Researcher: How does a small protein grip a surface where greasy side chains lie among charged groups and exposed backbone, all of which water already covers? The target is a DUF2750 domain-containing protein from Alphaproteobacteria, and the binder is an 83-residue minibinder.

Target: MECADYLRMSISAINADAFVTEALEALKVWGIRDSAGFPTSTNASGEIAMPFWSSEARAKRVVETVNAYKNFEPVPIELTTFAEKWLPGMQKDGLLCGLNWSGERVTGYDLAPSDVLAKFMAYRP

Starting design: SEEEEKRKRYERIARWMKVLSAIMDEDELRAKAEEVARENPNVVPDPAPLLEIYAKGKAELKARREARGESDDAANNMEDALQ

A model of the two together, with the target as the first chain:
């Protein structure tokens, strides 16, 4: 593993760890949507992920700076609704949950919805 | 101040337990609250107030449904909302 890859993995892990802490502080997560709904992205392994952000600022930064998402708007989702309905529904649909994707290439950790729920359950306040 | 940090930590625990209430049943949540109190005796000396936060949240949600004339049958309410 090259040094640059290691650093990028560390940044993604930091953003993924921040997701739980920030979402718990806000009791919300943010998706983005347009008239067609909430977008997904397919990774190199053929896995399909739907991204979410743990703060409005993070989601706004993406729609304001990433051309592919310029017509999208941030949408808040109550955290209990996210945990009770969205994550289980995404699990059933075979979707991964993207956590705090950032940067010009809009990259970050993608986890199975059950692994996201496990991160909330394992959180140590 | 030390008192302010304890209060902030208690509030983080309470918010966390609220989210866990959407994932766990009452028995699982009670076990988790007791674990938290055992591991953090200075912040949560008694787990009962955490469980009351959960129960109060559930009661408030039920009261809103009843004010709108909705059944408290969660399966029917979710199915209706999805249609």
């Amino acid at each position: 593993m090259e040094c640059a890859d290691y650093l990028r993995m560390s940044i993604s892990a930091i953003n993924a760890d921040a997701f739980v802490t920030e979402a718990l502080e806000a009791l919300k997560v943010w998706g983005i949507r347009d008239s067609a709904g909430f977008p997904t992205s397919t990774n190199a392994s053929g896995e399909i992920a739907m991204p979410f952000w743990s703060s409005e600022a993070r989601a706004k930064r993406v729609v304001e700076t990433v051309n592919a998402y310029k017509n999208f708007e941030p949408v808040p989702i109550e955290l209990t609704t996210f945990a009770e309905k969205w994550l289980p529904g995404m699990q059933k649909d075979g979707l991964l949950c993207g956590l705090n994707w950032s940067g010009e290439r809009v990259t970050g950790y993608d986890l199975a919805p059950s692994d996201v729920l496990a991160k909330f359950m394992a959180y140590r306040p | 101040s030390e008192e302010e940090e304890k209060r902030k930590r208690y509030e983080r625990i309470a918010r966390w337990m609220k989210v866990l209430s959407a994932i766990m049943d009452e028995d699982e949540l009670r076990a988790k609250a007791e674990e938290v109190a055992r591991e953090n005796p200075n912040v949560v000396p008694d787990p009962a107030p955490l469980l009351e936060i959960y129960a109060k949240g559930k009661a408030e949600l039920k009261a809103r449904r009843e004010a709108r004339g909705e059944s408290d049958d969660a399966a029917n309410n979710m199915e209706d909302a999805l249609q």

Modeller: It has to fit the nonpolar patches and offer partners to the polar groups it buries. Every structure and binding outcome here is computed rather than measured. Each variant is compared with the current lead, initially the starting design.

Researcher: How would binding shift if the binder took on Arg15Ser, in helix 1?

Modeller: It would likely weaken. Serine still touches the target's Leu27, as arginine does, but its short side chain presumably covers less of it. New contacts elsewhere, including binder Leu82 against target Trp86, do not compensate.

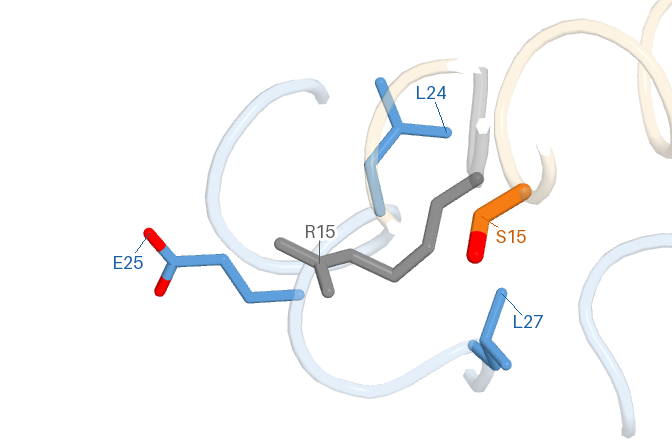
Arg15Ser, with the old side chain in gray, the new one in orange, and target Leu24, Glu25 and Leu27 in blue. Here and below, any dashes link polar atoms that lie close in one sampled model; some don't hold up in repeat predictions, and the text doesn't count them.

Researcher: Should Ile13Ser go into the affinity-maturation round?

Modeller: No; it is predicted to undermine binding severely. Ile13, in helix 1, rests against target Pro125, and with serine the binder has no reliable placement. A small hydroxyl side chain is probably a poor partner for the proline's nonpolar ring.

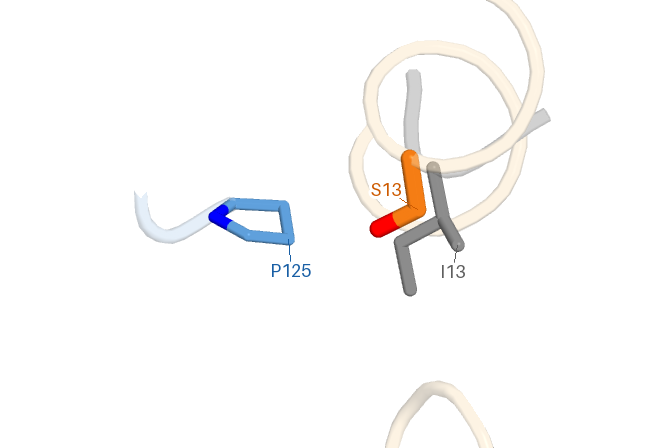
Ile13Ser beside target Pro125.

Researcher: Assume Ala22Gly were introduced. Is binding predicted to drop?

Modeller: Yes, it is predicted to drop. Ala22 meets target Thr80 from helix 1, whereas the glycine variant's docking is uncertain. Glycine removes the contacting methyl group and tends to loosen helices; either could matter.

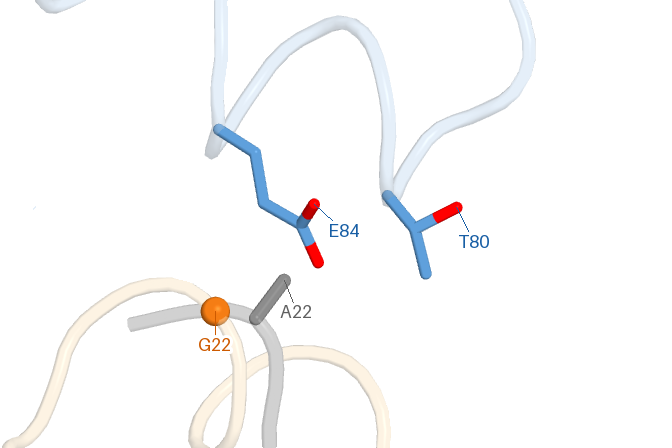
Ala22Gly with target Thr80 and Glu84.

Researcher: How would binding shift with Arg15Ile?

Modeller: It is expected to weaken. Isoleucine keeps arginine's contact with target Leu27 and adds Leu79 and Thr80, so the contacts alone don't explain the loss.

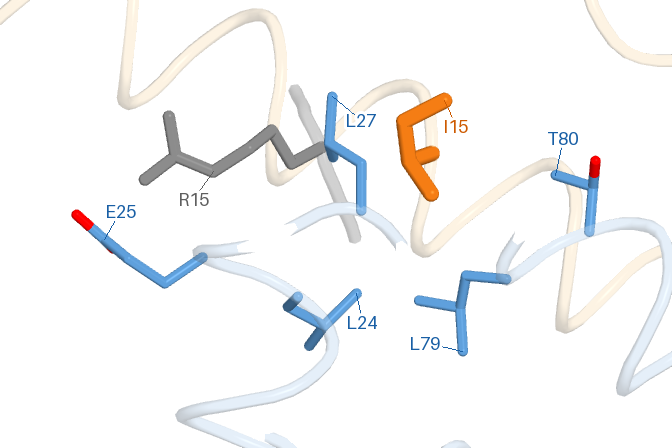
Arg15Ile with target Leu24, Glu25, Leu27, Leu79 and Thr80.

Researcher: Should Leu20Glu go forward?

Modeller: No; modelled binding is far weaker. Leu20, in helix 1, lies against target Met121, and glutamate leaves no dependable pose. Burying a charge against methionine is likely to be costly.

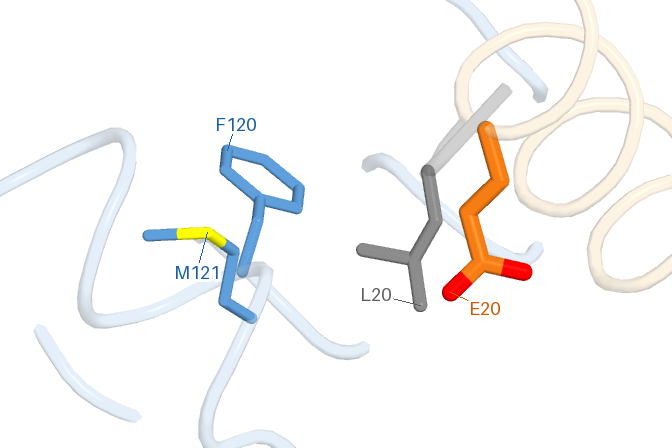
Leu20Glu laid onto the earlier design's pose, with target Phe120 and Met121.

Researcher: Suppose Ile23Leu were introduced. Would binding drop?

Modeller: Yes, a drop is predicted. At the end of helix 1, both side chains reach target Ala83, Leu117 and Met121. With the same partners and similar greasiness, the difference may lie in how isoleucine's branching fits.

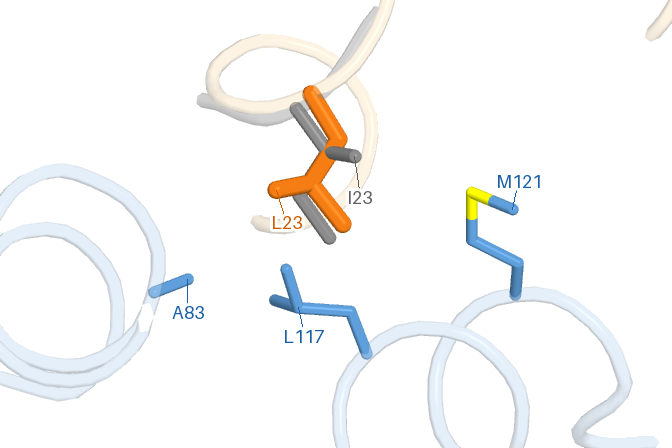
Ile23Leu with target Ala83, Leu117 and Met121.

Researcher: What would happen to binding with Asn40Tyr?

Modeller: It is predicted to strengthen greatly. Asn40, in a binder loop, has no lasting contact with the target. Tyrosine lies against target Pro125 and hydrogen-bonds to its backbone, and binder Arg12 now meets that proline too. Tyrosine plausibly suits the spot by combining a broad ring with a far-reaching hydroxyl. This variant becomes the current lead.

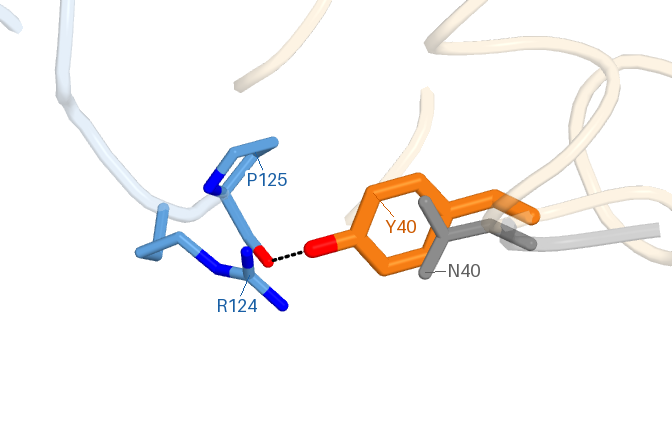
Asn40Tyr with target Arg124 and Pro125.

Researcher: Should Leu82Lys join it?

Modeller: Optional; predicted binding is about the same. Leu82, in the binder's tail, touches target Met90, while lysine only grazes Gly37 and Phe38. That leucine contact may contribute little in this design. The current lead keeps Leu82.

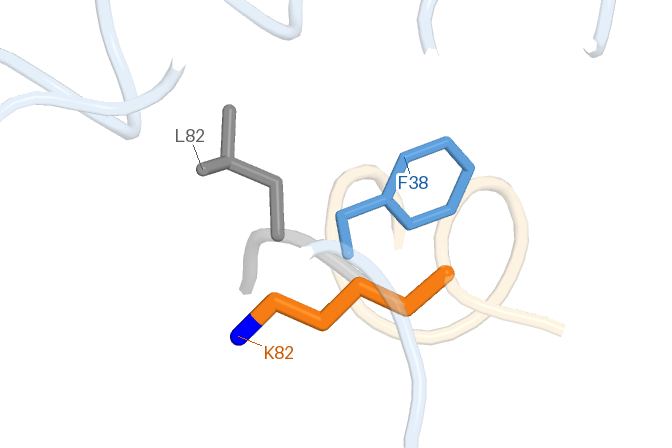
Leu82Lys near target Phe38, with the old binder laid onto the new pose.

Researcher: Assume Arg12Met were introduced. Is binding predicted to fall?

Modeller: Yes, it is predicted to fall steeply. Arg12 reaches from helix 1 to target Pro125, and with methionine no clear binding arrangement emerges. Methionine is also long and flexible, which suggests that arginine's charged, polar end matters.

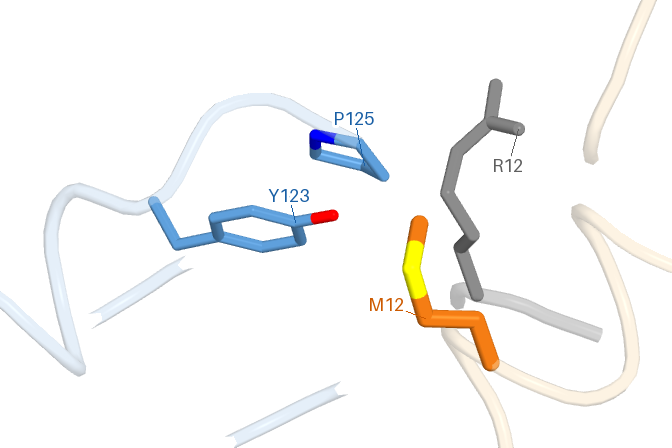
Arg12Met laid onto the earlier design's pose, with target Tyr123 and Pro125.

Researcher: How would binding shift with Tyr40Val?

Modeller: It is expected to weaken sharply. Valine loses tyrosine's packing and hydrogen bond with target Pro125. The binder also shifts, and its Arg9 and Arg12 stop packing against that proline. Valine is probably too short to anchor this edge.

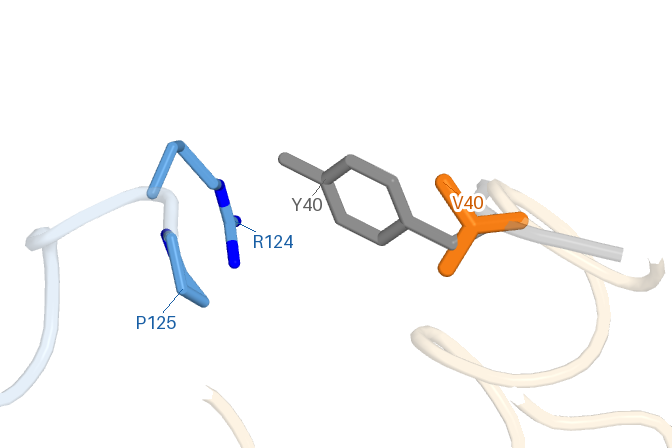
Tyr40Val with target Arg124 and Pro125.

Researcher: Does Met78Val belong in the maturation round?

Modeller: Optional; computed binding seems unaffected. Met78, in the tail, only brushes target Trp86. Valine settles against it, apparently without enough gain to matter, so methionine stays.

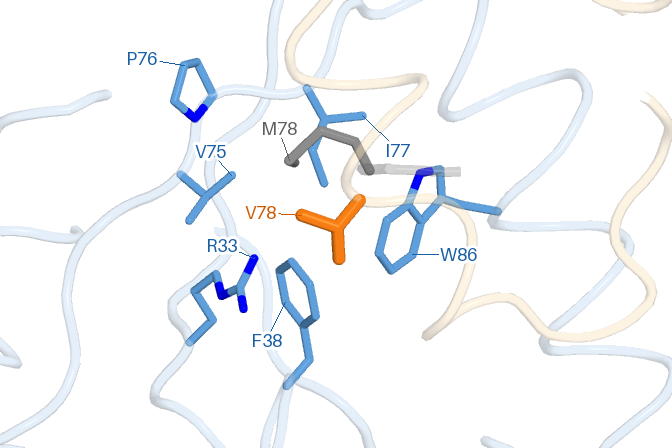
Met78Val with target Arg33, Phe38, Val75, Pro76, Ile77 and Trp86.

Researcher: With Tyr40Ser, would binding drop?

Modeller: Yes, it is predicted to drop. Serine makes no steady target contact, and binder Arg9 and Arg12 again lose their packing on target Pro125. Contacts appear elsewhere, with target Thr80, Lys85 and Phe38, but a hydroxyl without tyrosine's ring and reach seems insufficient.

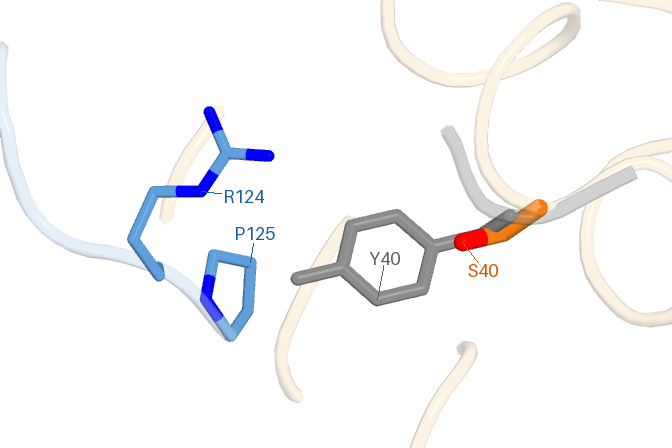
Tyr40Ser with target Arg124 and Pro125.

Researcher: How would binding respond to Arg15Trp?

Modeller: It is predicted to weaken greatly. In the current lead, Arg15 lies against target Leu27 and hydrogen-bonds to the backbone of Glu25; the tryptophan variant cannot be placed with confidence. Since serine and isoleucine also lose ground, this position may need a long, slender side chain with a hydrogen-bond donor at its tip.

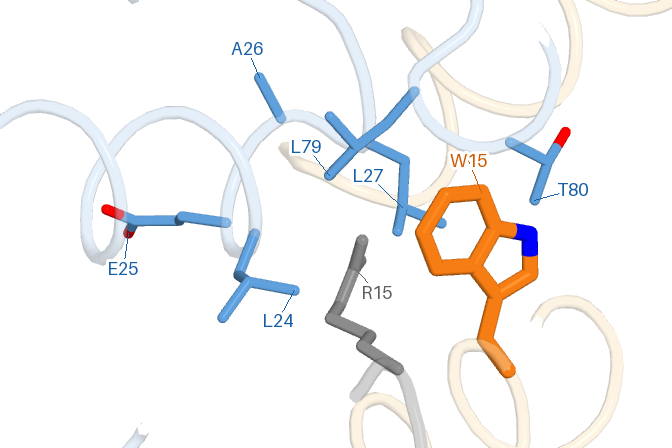
Arg15Trp laid onto the earlier design's pose, with target Leu24, Glu25, Ala26, Leu27, Leu79 and Thr80.

Researcher: Should Leu29Tyr go forward?

Modeller: Yes; it is predicted to boost binding. Neither residue at this helix 2 position steadily touches the target. Elsewhere, binder Lys18 gains contact with target Thr80, and binder Arg64 hydrogen-bonds to target Thr81. The effect is presumably indirect, perhaps through how the binder's helices settle. The current lead now carries Asn40Tyr+Leu29Tyr.

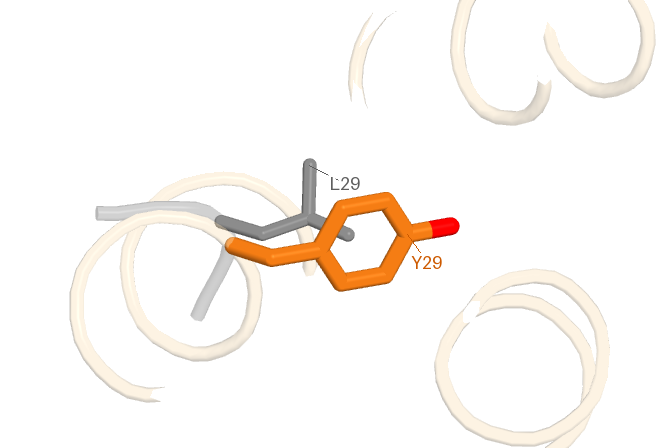
Leu29Tyr, with no target residue close enough to be drawn.

Researcher: Assume Met78Tyr were introduced. Is binding predicted to drop?

Modeller: No, it's predicted to rise. In the current lead, methionine rests on target Trp86. Tyrosine spreads across target Lys85, Trp86, Gly89 and Met90, hydrogen-bonds to Asp93, and bonds to Trp86 through its own backbone. Binder Glu70 gains a salt bridge with target Lys85, and binder Glu79 meets target Phe38 and Trp86, although binder Leu82 leaves Trp86. A large ring with a polar tip seems to fill this patch as valine cannot. The mutation joins the current lead.

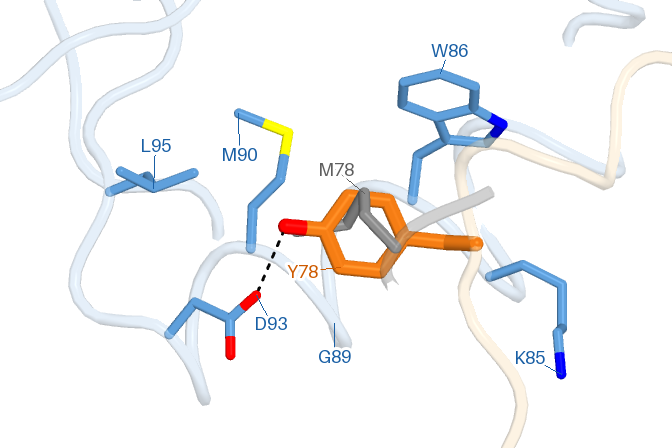
Met78Tyr with target Lys85, Trp86, Gly89, Met90, Asp93 and Leu95.

Researcher: How would binding shift with Leu82Gln?

Modeller: It is expected to weaken. Leu82 now sits against target Val75 and forms a backbone-to-backbone hydrogen bond with target Glu78. Glutamine merely skims target Met50. The Glu70 salt bridge goes, and binder Tyr78 loses its Lys85 contact and backbone bond to Trp86, despite new packing by Tyr78 and binder Ala81. Lysine is tolerated here in the earlier lead, so leucine may matter only once the tail adopts this arrangement.

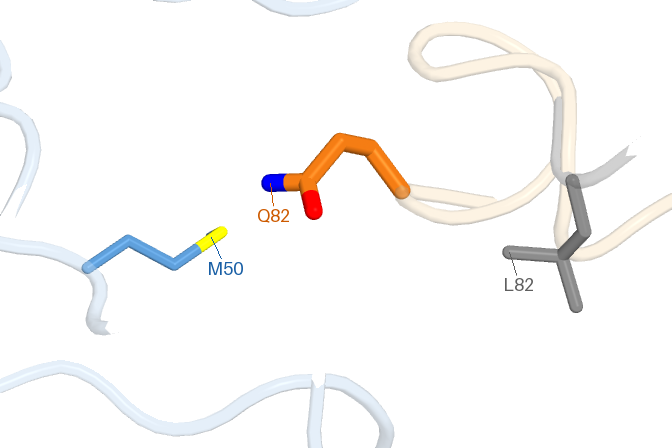
Leu82Gln near target Met50, with the old binder laid onto the new pose.

Researcher: Which design ranks best overall?

Modeller: The one carrying Leu29Tyr+Asn40Tyr+Met78Tyr. Its predicted binding is far better than the starting design's, and its interface is modelled with confidence.

Final design: SEEEEKRKRYERIARWMKVLSAIMDEDEYRAKAEEVAREYPNVVPDPAPLLEIYAKGKAELKARREARGESDDAANNYEDALQ

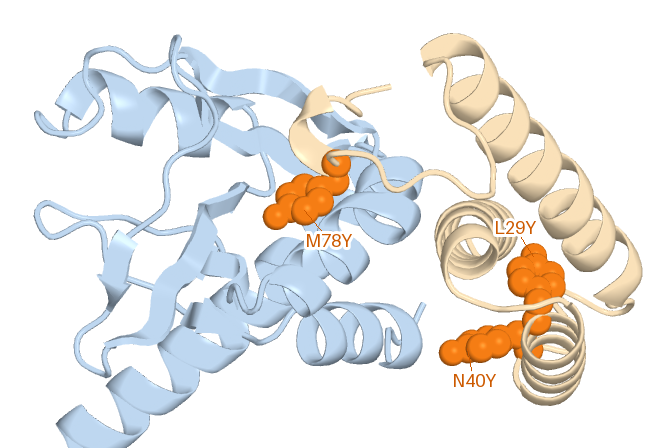
The final complex, with the target in pale blue, the binder in pale orange, and the side chains that differ from the start as orange spheres.

Researcher: What does this target want from a binder?

Modeller: The predictions favor a nonpolar face on helix 1: Ile13 against target Pro125, Leu20 and Ile23 around target Met121, and Ala22 against target Thr80. Binder Trp16 and Val19 share that face, though no variant tests them. Arginine is preferred at flanking positions 12 and 15.

They also favor loop tyrosines that both pack and hydrogen-bond: Tyr40 at target Pro125, and Tyr78 between target Trp86 and Asp93. With Tyr78 present, leucine is preferred to glutamine at binder position 82, while Tyr29 appears to help from outside the interface.

They argue against serine at 13, a negative charge at 20, glycine at 22, leucine at 23, and small side chains at 40. Added contacts alone are a poor guide: isoleucine at 15 touches more of the target than arginine, yet is predicted to bind less well.